# Side-chain swaps in a minibinder against a bacterial cupin

The target is a cupin from Pseudomonadota, possibly one domain of a larger protein.

Target sequence: MNQHKPPVAIHAHQAAARSKPSNYPEPFASRMSGRVIRPLGEVFGLSNFGVNLLSLAPGAVSALRHAHLRQDEFVYVLAGAPTLVTAVGETVLAPGMCAGFRAGSGDAHMLVNHSDHECLCLVVGDRTAGDQASYPDDDIAARLGEDGRWLFTHKDGEPY

Starting binder, a helical design of 64 residues: SEEEERKELLKELEEAMEYVKKKGGKTKSYYKIFERIEERFKEGKISIEQARQNIETLMEEVKR

Folding the sequences together gives this model.
Amino acid sequence: MNQHKPPVAIHAHQAAARSKPSNYPEPFASRMSGRVIRPLGEVFGLSNFGVNLLSLAPGAVSALRHAHLRQDEFVYVLAGAPTLVTAVGETVLAPGMCAGFRAGSGDAHMLVNHSDHECLCLVVGDRTAGDQASYPDDDIAARLGEDGRWLFTHKDGEPY
Amino acid sequence: SEEEERKELLKELEEAMEYVKKKGGKTKSYYKIFERIEERFKEGKISIEQARQNIETLMEEVKR
């Protein structure tokens, strides 16, 4: 197999979509309907940060509203007008606009597509080890395991 | 006054929604976002300043 060398360059929209629609346990996984993630960084074997092409169908959300303890996150809007939801309100974004969420700030955020057409964003997040994610609006908590997989519990620690 | 600013904002929203409706095509798809801005403002979930900024951002894109 010729899997030792990544391609030099690709059209991002042609990258494979993530086969598993969500890593969240139910009832949250079903709330991610209409979200498509294409992990561009993985195409090139990048390991220090994630770079994803995010597509949001009308009504779709990017994630549960969340904040990372140790990993920075950055979003750049490529198409459409997603709404950024944070504790301080709702901000409509447009192509060319971007936002950043510093690790440990507690700035819990999500994107929602309130329009009738697709939104497209570039989402970048680092892969700092030992991360945790908090979710102000939902009974879920997450921590990043040593294998790089997210582990989810109720806020009291009970497993799903 | 706060009442005058509120009335002016709601008029701006009405005008924006009418504009995108008349223009049609892909521009009409933004109608729902304007409706959401109006709804959240009336519910007290976003401030008048946030609503004005959102209208401005969206209209800039609509008129591009």

The site on the target combines a strand running through Gly89, Glu90, Thr91 and Val92 with loop residues, including Ala81, Val88, Leu93 to Pro95 and His114 to His117. The binder meets it mainly with its second and third helices.

All structures and outcomes here are computed, not measured, and real binding may differ. Each mutant carries one swap in the binder and is compared with the parent, the best design up to that point.

## Asn54 to Gln

The predicted consequence of swapping Asn54 to Gln is a large loss in complex formation. In the parent, this third-helix asparagine hydrogen-bonds to the backbone of target Glu90 and Val92 and rests against Thr91 and Val92. The mutant has no reliable docked position. Glutamine keeps the amide, but its extra methylene probably puts that group out of register with the strand.

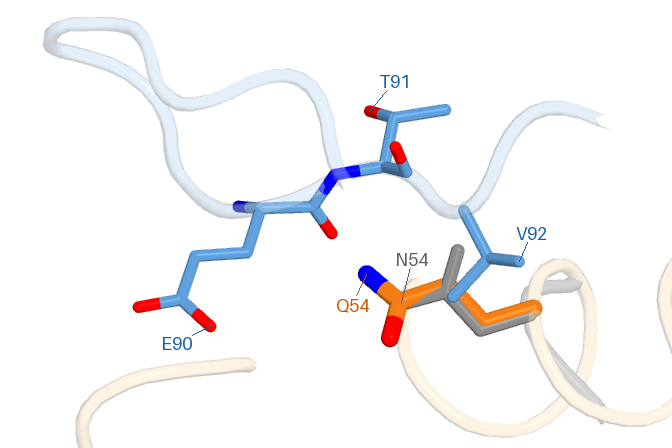
Asn54 to Gln, laid onto the parent's pose, with the old side chain gray, the new one orange and target Glu90, Thr91 and Val92 blue. In every panel, a dashed line is a polar contact in that particular model; the description keeps to bonds found in a majority of the models.

## Asn54 to Asp

Against the parent, Asn54 to Asp likely loses heavily on binding, and its placement is uncertain. Aspartate matches asparagine in size but cannot donate a hydrogen bond to a backbone carbonyl. It would also bring negative charge near target Glu90.

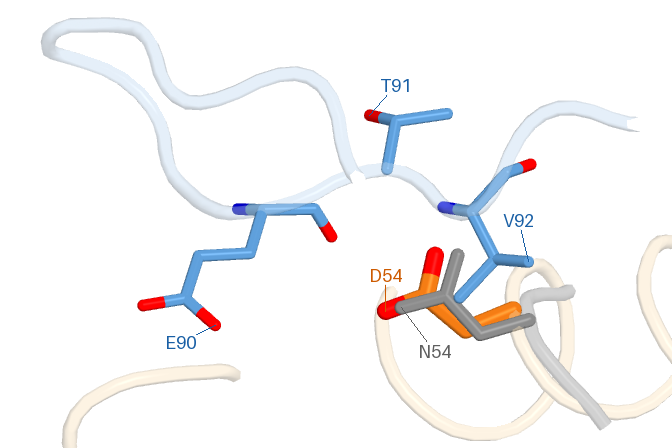
Asn54 to Asp, laid onto the parent's pose, with target Glu90, Thr91 and Val92.

## Tyr30 to Leu

Predicted affinity after Tyr30 to Leu is essentially unchanged. On the second helix, tyrosine lies against target Ala81, whereas leucine only grazes it. The ring and hydroxyl seem dispensable here, at least when another sizeable hydrophobic group replaces them. The parent stays.

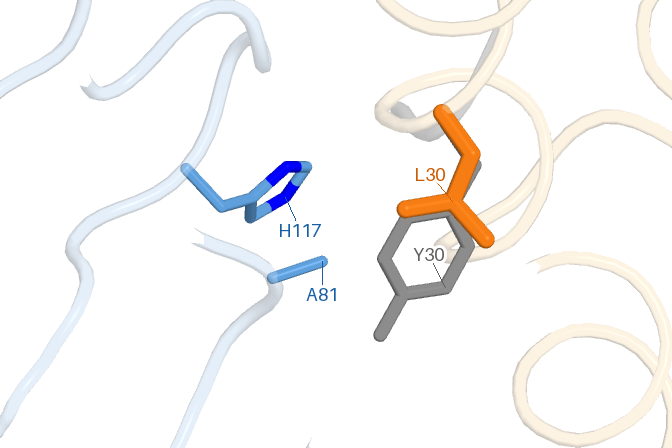
Tyr30 to Leu, with target Ala81 and His117.

## Gln50 to Ile

Relative to the parent, Gln50 to Ile is expected to disfavor complex formation. This third-helix glutamine hydrogen-bonds to the backbone of target Val88, which isoleucine's hydrocarbon side chain cannot do. That may explain the loss, though the mutant's pose is too uncertain to read.

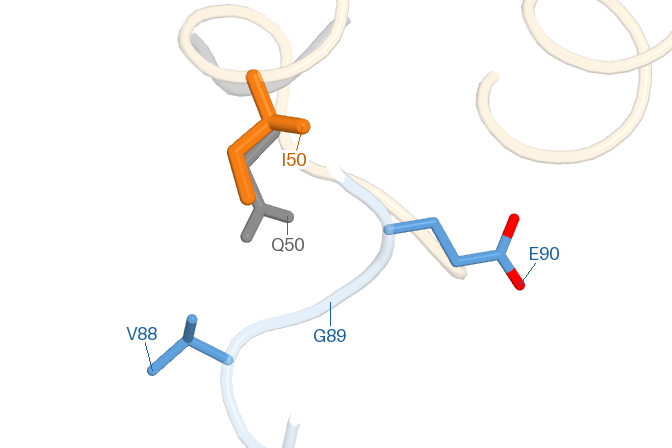
Gln50 to Ile, with target Val88, Gly89 and Glu90.

## Asn54 to Tyr

The Asn54 to Tyr mutant is predicted to bind far worse than the parent. No dependable pose emerges. A large ring presumably cannot fit where the small amide meets target Glu90 to Val92, nor reproduce its backbone hydrogen bonds.

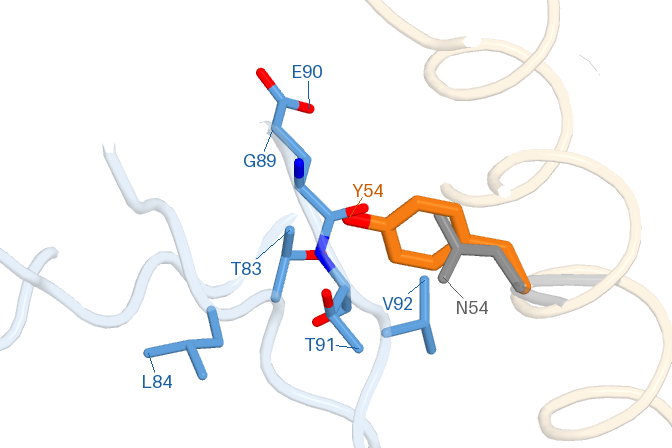
Asn54 to Tyr, laid onto the parent's pose, with target Thr83, Leu84 and Gly89 to Val92.

## Tyr30 to Gln

For modelled binding, Tyr30 to Gln is detrimental. Tyrosine's contact with target Ala81 gives way to an uncertain pose. Since leucine is tolerated, the likely problem is a polar amide facing the alanine's methyl group.

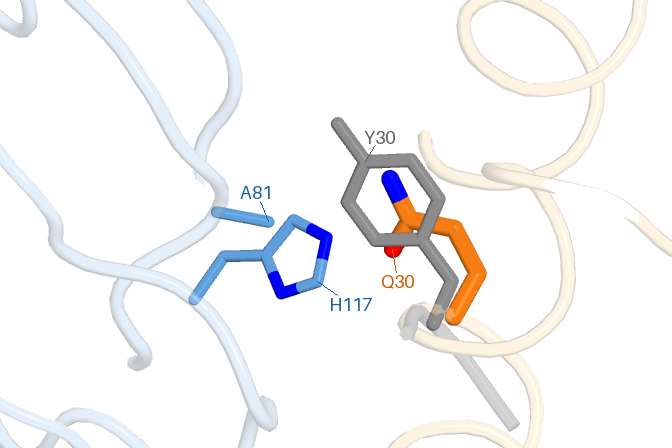
Tyr30 to Gln, with target Ala81 and His117.

## Gln50 to Lys

Swapping Gln50 to Lys makes no real difference to predicted complex formation. The hydrogen bond to the backbone of target Val88 goes, but lysine lies along Glu90 and hydrogen-bonds to Thr91. Taken with isoleucine, this suggests that the position needs a long hydrogen-bond donor, with some freedom in its partner. The parent keeps glutamine.

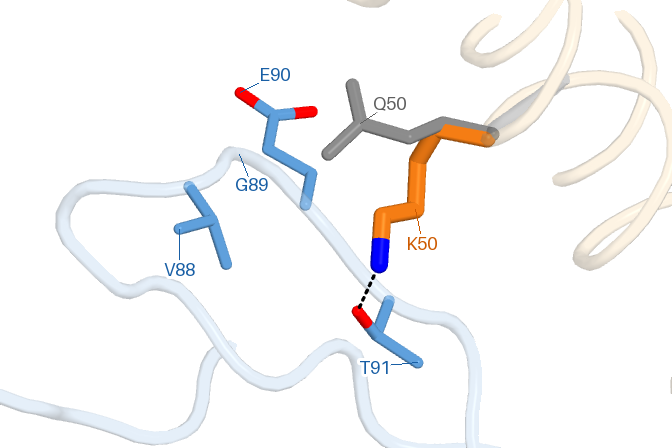
Gln50 to Lys, with target Val88 to Thr91.

## Ser29 to Phe

Ser29 to Phe likely ties with the parent on binding. This second-helix serine touches target Asp116 and His117 and hydrogen-bonds to the histidine. Phenylalanine touches both too, and trades that bond for a backbone-to-backbone one with Asp116. The added bulk brings no apparent advantage and is not kept.

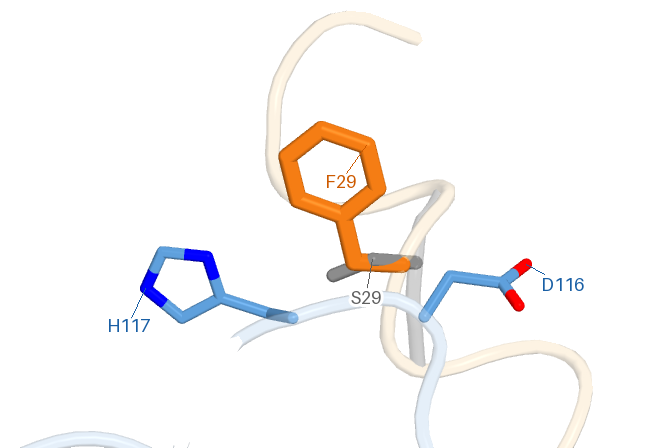
Ser29 to Phe, with target Asp116 and His117.

## Ser29 to Gly

Predicted affinity after Ser29 to Gly is greatly improved, and this mutant becomes the parent. Serine's contacts with target Asp116 and His117 are replaced by a hydrogen bond between the backbones of Gly29 and Asp116. Binder Lys26 gains a backbone hydrogen bond to target His117, and binder Thr57 reaches target Leu93, while binder Ile46 leaves target Glu90.

Phenylalanine makes the same Asp116 bond without a gain, so that bond alone is an unlikely explanation. More plausibly, having no side chain lets the helix settle closer to the target loop.

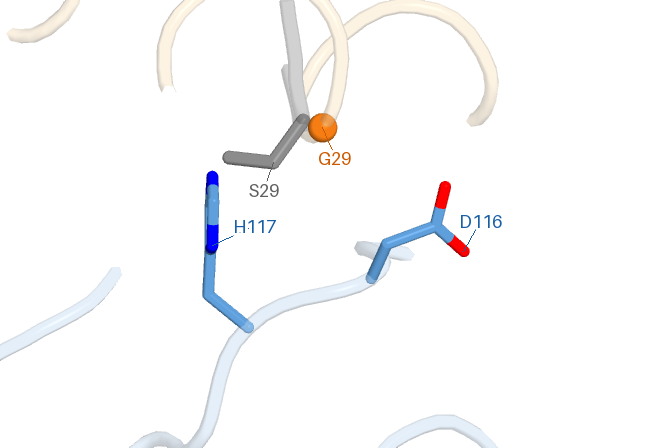
Ser29 to Gly, with target Asp116 and His117.

## Glu61 to Asp

Relative to the new parent, Glu61 to Asp is expected to strongly disfavor complex formation. Near the end of the third helix, glutamate lies against target Pro95, while the shorter aspartate meets Ala94 instead. Binder Gly29, Tyr30 and Ile37 also lose their respective contacts with target Asp116, His117 and Val92. The charge is conserved, so reach probably matters in seating the whole binder.

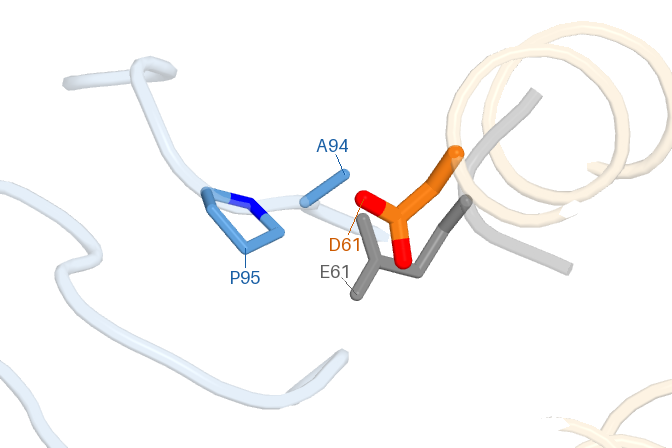
Glu61 to Asp, with target Ala94 and Pro95.

## Glu61 to Gly

The Glu61 to Gly mutant is computed to bind far worse than the parent. Glycine makes no lasting target contact. Binder Gly29 and Ile37 again lose target Asp116 and Val92, and binder Tyr30 loses target Ala81. Both shortened side chains point to glutamate's methylenes as a support against target Pro95, and glycine may weaken the helix too.

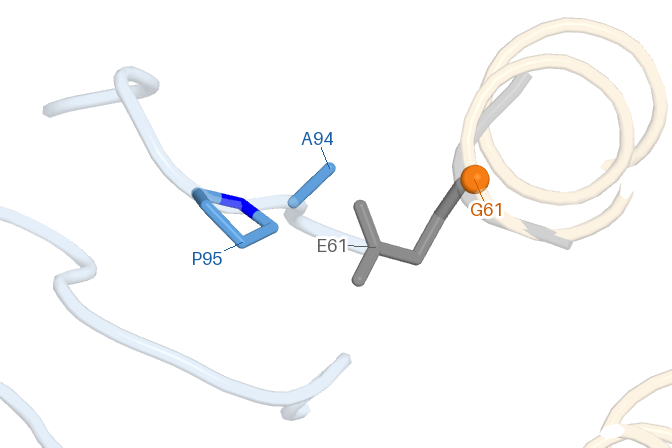
Glu61 to Gly, with target Ala94 and Pro95.

## Arg40 to Leu

For predicted binding, Arg40 to Leu is beneficial, and the swap is carried forward. This second-helix arginine both touches target Glu90 and forms a salt bridge with it. Leucine keeps only the packing. Binder Arg36 also pairs with Glu90, so Arg40's charge may be redundant, and a less flexible side chain may cover the glutamate's stem at lower cost.

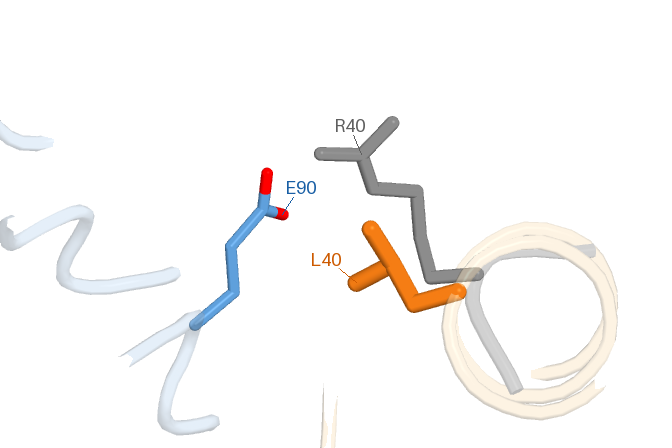
Arg40 to Leu, with target Glu90.

## Lys28 to Gln

Swapping Lys28 to Gln has no appreciable consequence for modelled complex formation. Both side chains merely skim target Asp116 from the second helix, so the charge probably contributes little. Binder Ile46 picks up a contact with target Gly89 without evident benefit, and the parent stays.

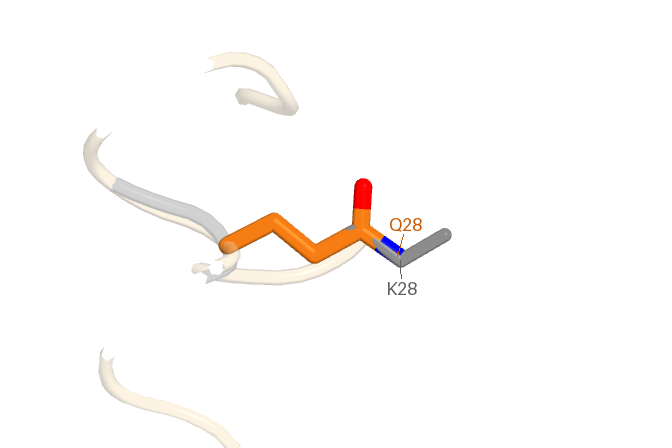
Lys28 to Gln, with no target residue near enough to be drawn.

## Lys32 to Arg

Against the parent, Lys32 to Arg likely ties on binding. Either residue forms a salt bridge from the second helix to target Asp116, which suggests that the charge counts for more than the shape of the group carrying it. Lysine is retained.

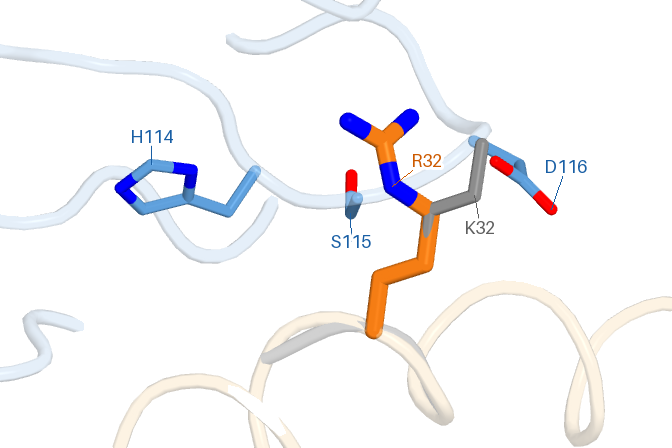
Lys32 to Arg, with target His114, Ser115 and Asp116.

## Ile33 to Val

Computed affinity after Ile33 to Val is improved, making this mutant the parent. Valine keeps isoleucine's contacts with target His114 and Ser115, and binder Tyr30 now reaches Ser115 as well. As at position 29, one helical turn away, a smaller residue may let the second helix nestle against the loop.

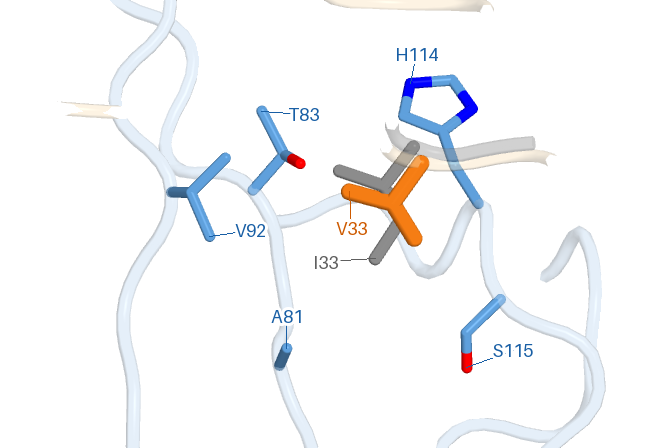
Ile33 to Val, with target Ala81, Thr83, Val92, His114 and Ser115.

## Tyr30 to Asn

Relative to this parent, Tyr30 to Asn is predicted to strongly disfavor complex formation. Tyrosine now spans target Ala81, Ser115 and His117, while asparagine only brushes Ala81 and Ser115. With leucine tolerated and glutamine disfavored in the starting design, the position appears to want nonpolar bulk.

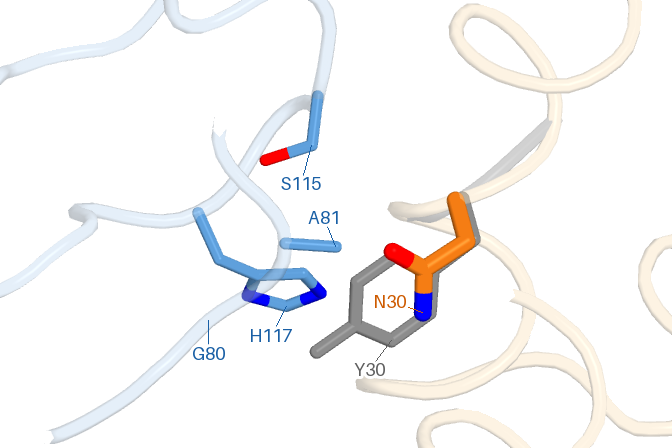
Tyr30 to Asn, with target Gly80, Ala81, Ser115 and His117.

## Asn54 to Asp in the Gly29, Val33, Leu40 parent

In this background, the Asn54 to Asp mutant is again predicted to bind far worse, with no trustworthy pose. The parent's asparagine still bonds to the backbone of target Glu90 and Val92, and the gains elsewhere apparently cannot make up for losing its amide.

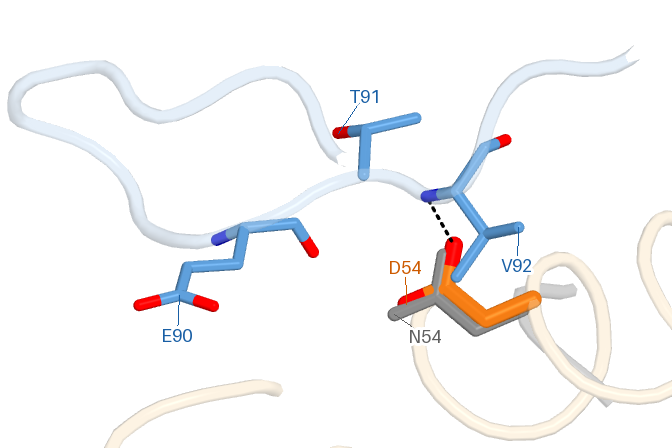
Asn54 to Asp, with target Glu90, Thr91 and Val92.

## Leu58 to Ile

For modelled binding, Leu58 to Ile is severely detrimental. Both isomers touch target Val92 from the third helix, and the differences lie elsewhere. Binder Lys26 and Tyr30 lose packing with target His117 and Ser115, respectively. Meanwhile, Tyr30 gains a hydrogen bond to His117, and binder Lys32 gains packing with target Asp116. Branching nearer the backbone may shift the helices, but these contacts do not account for so large a loss.

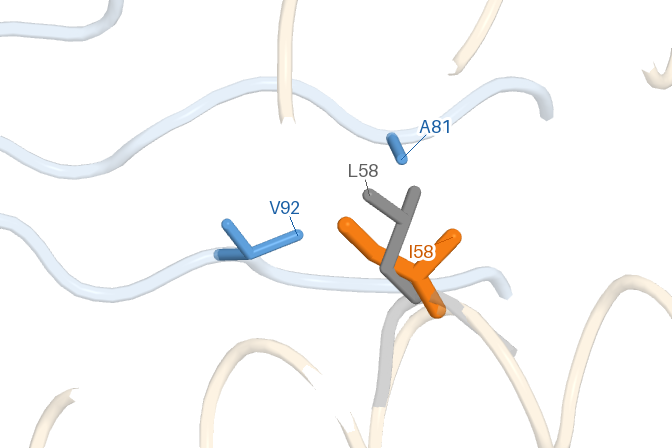
Leu58 to Ile, with target Ala81 and Val92.

## Lys45 to Glu

The expected consequence of swapping Lys45 to Glu is a large loss in complex formation. From the loop between the second and third helices, lysine just brushes target Gly89, and glutamate just brushes Val88 and Gly89. Such faint contacts do not explain the result. Longer-range repulsion from target Glu90 is one possibility.

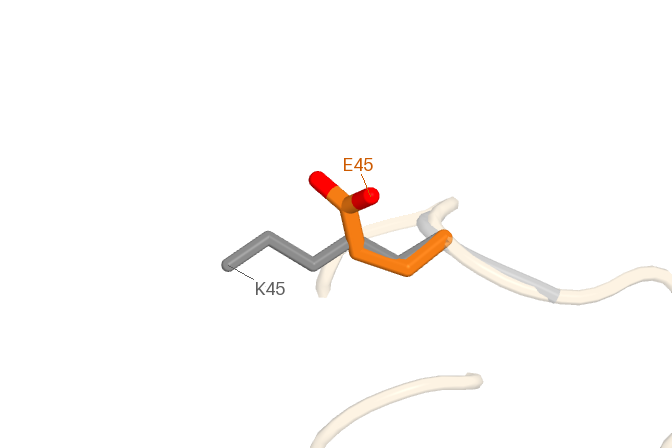
Lys45 to Glu, with no target residue near enough to be drawn.

## The resulting design

The best design combines Ser29 to Gly, Arg40 to Leu and Ile33 to Val. It is predicted to bind far better than the starting binder, and its interface is modelled with confidence.

Final sequence: SEEEERKELLKELEEAMEYVKKKGGKTKGYYKVFERIEELFKEGKISIEQARQNIETLMEEVKR

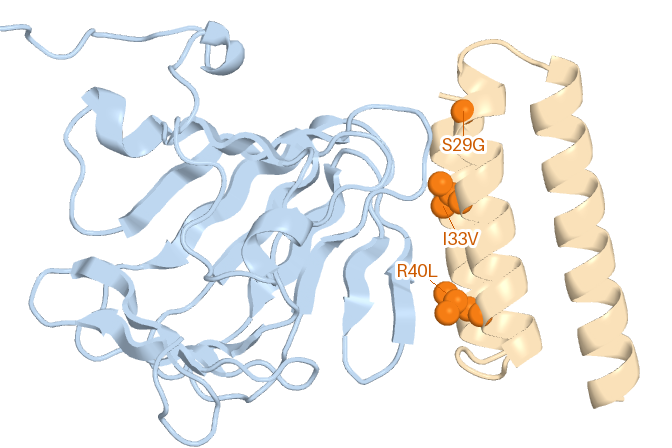
The final complex, with the target pale blue, the binder pale orange and the side chains that differ from the start as orange spheres.

## What this target wants from a binder

Along the target strand, the predictions favor binder Asn54 bonded to the backbone of Glu90 and Val92, with no tested substitute tolerated. They favor a long donor, glutamine or lysine, at binder position 50, leucine at 58 against target Val92, and the full reach of Glu61 against target Pro95. Beside target Glu90, leucine is preferred to arginine at binder position 40, while binder Arg36 supplies the salt bridge. Binder Arg36, Ile37 and Thr57 all sit in the interface but remain untested.

At the target's His114 to His117 loop, the predictions favor small binder residues, glycine at 29 and valine at 33. Next to them belongs a large, mostly nonpolar residue at 30, facing target Ala81. Lysine or arginine at binder position 32 can pair with target Asp116, and position 28 accepts lysine or glutamine.

The swaps they disfavor in the binder are a longer, bulkier or acidic residue at 54, an amide at 30, isoleucine at 50 or 58, a shorter side chain at 61, and glutamate at 45.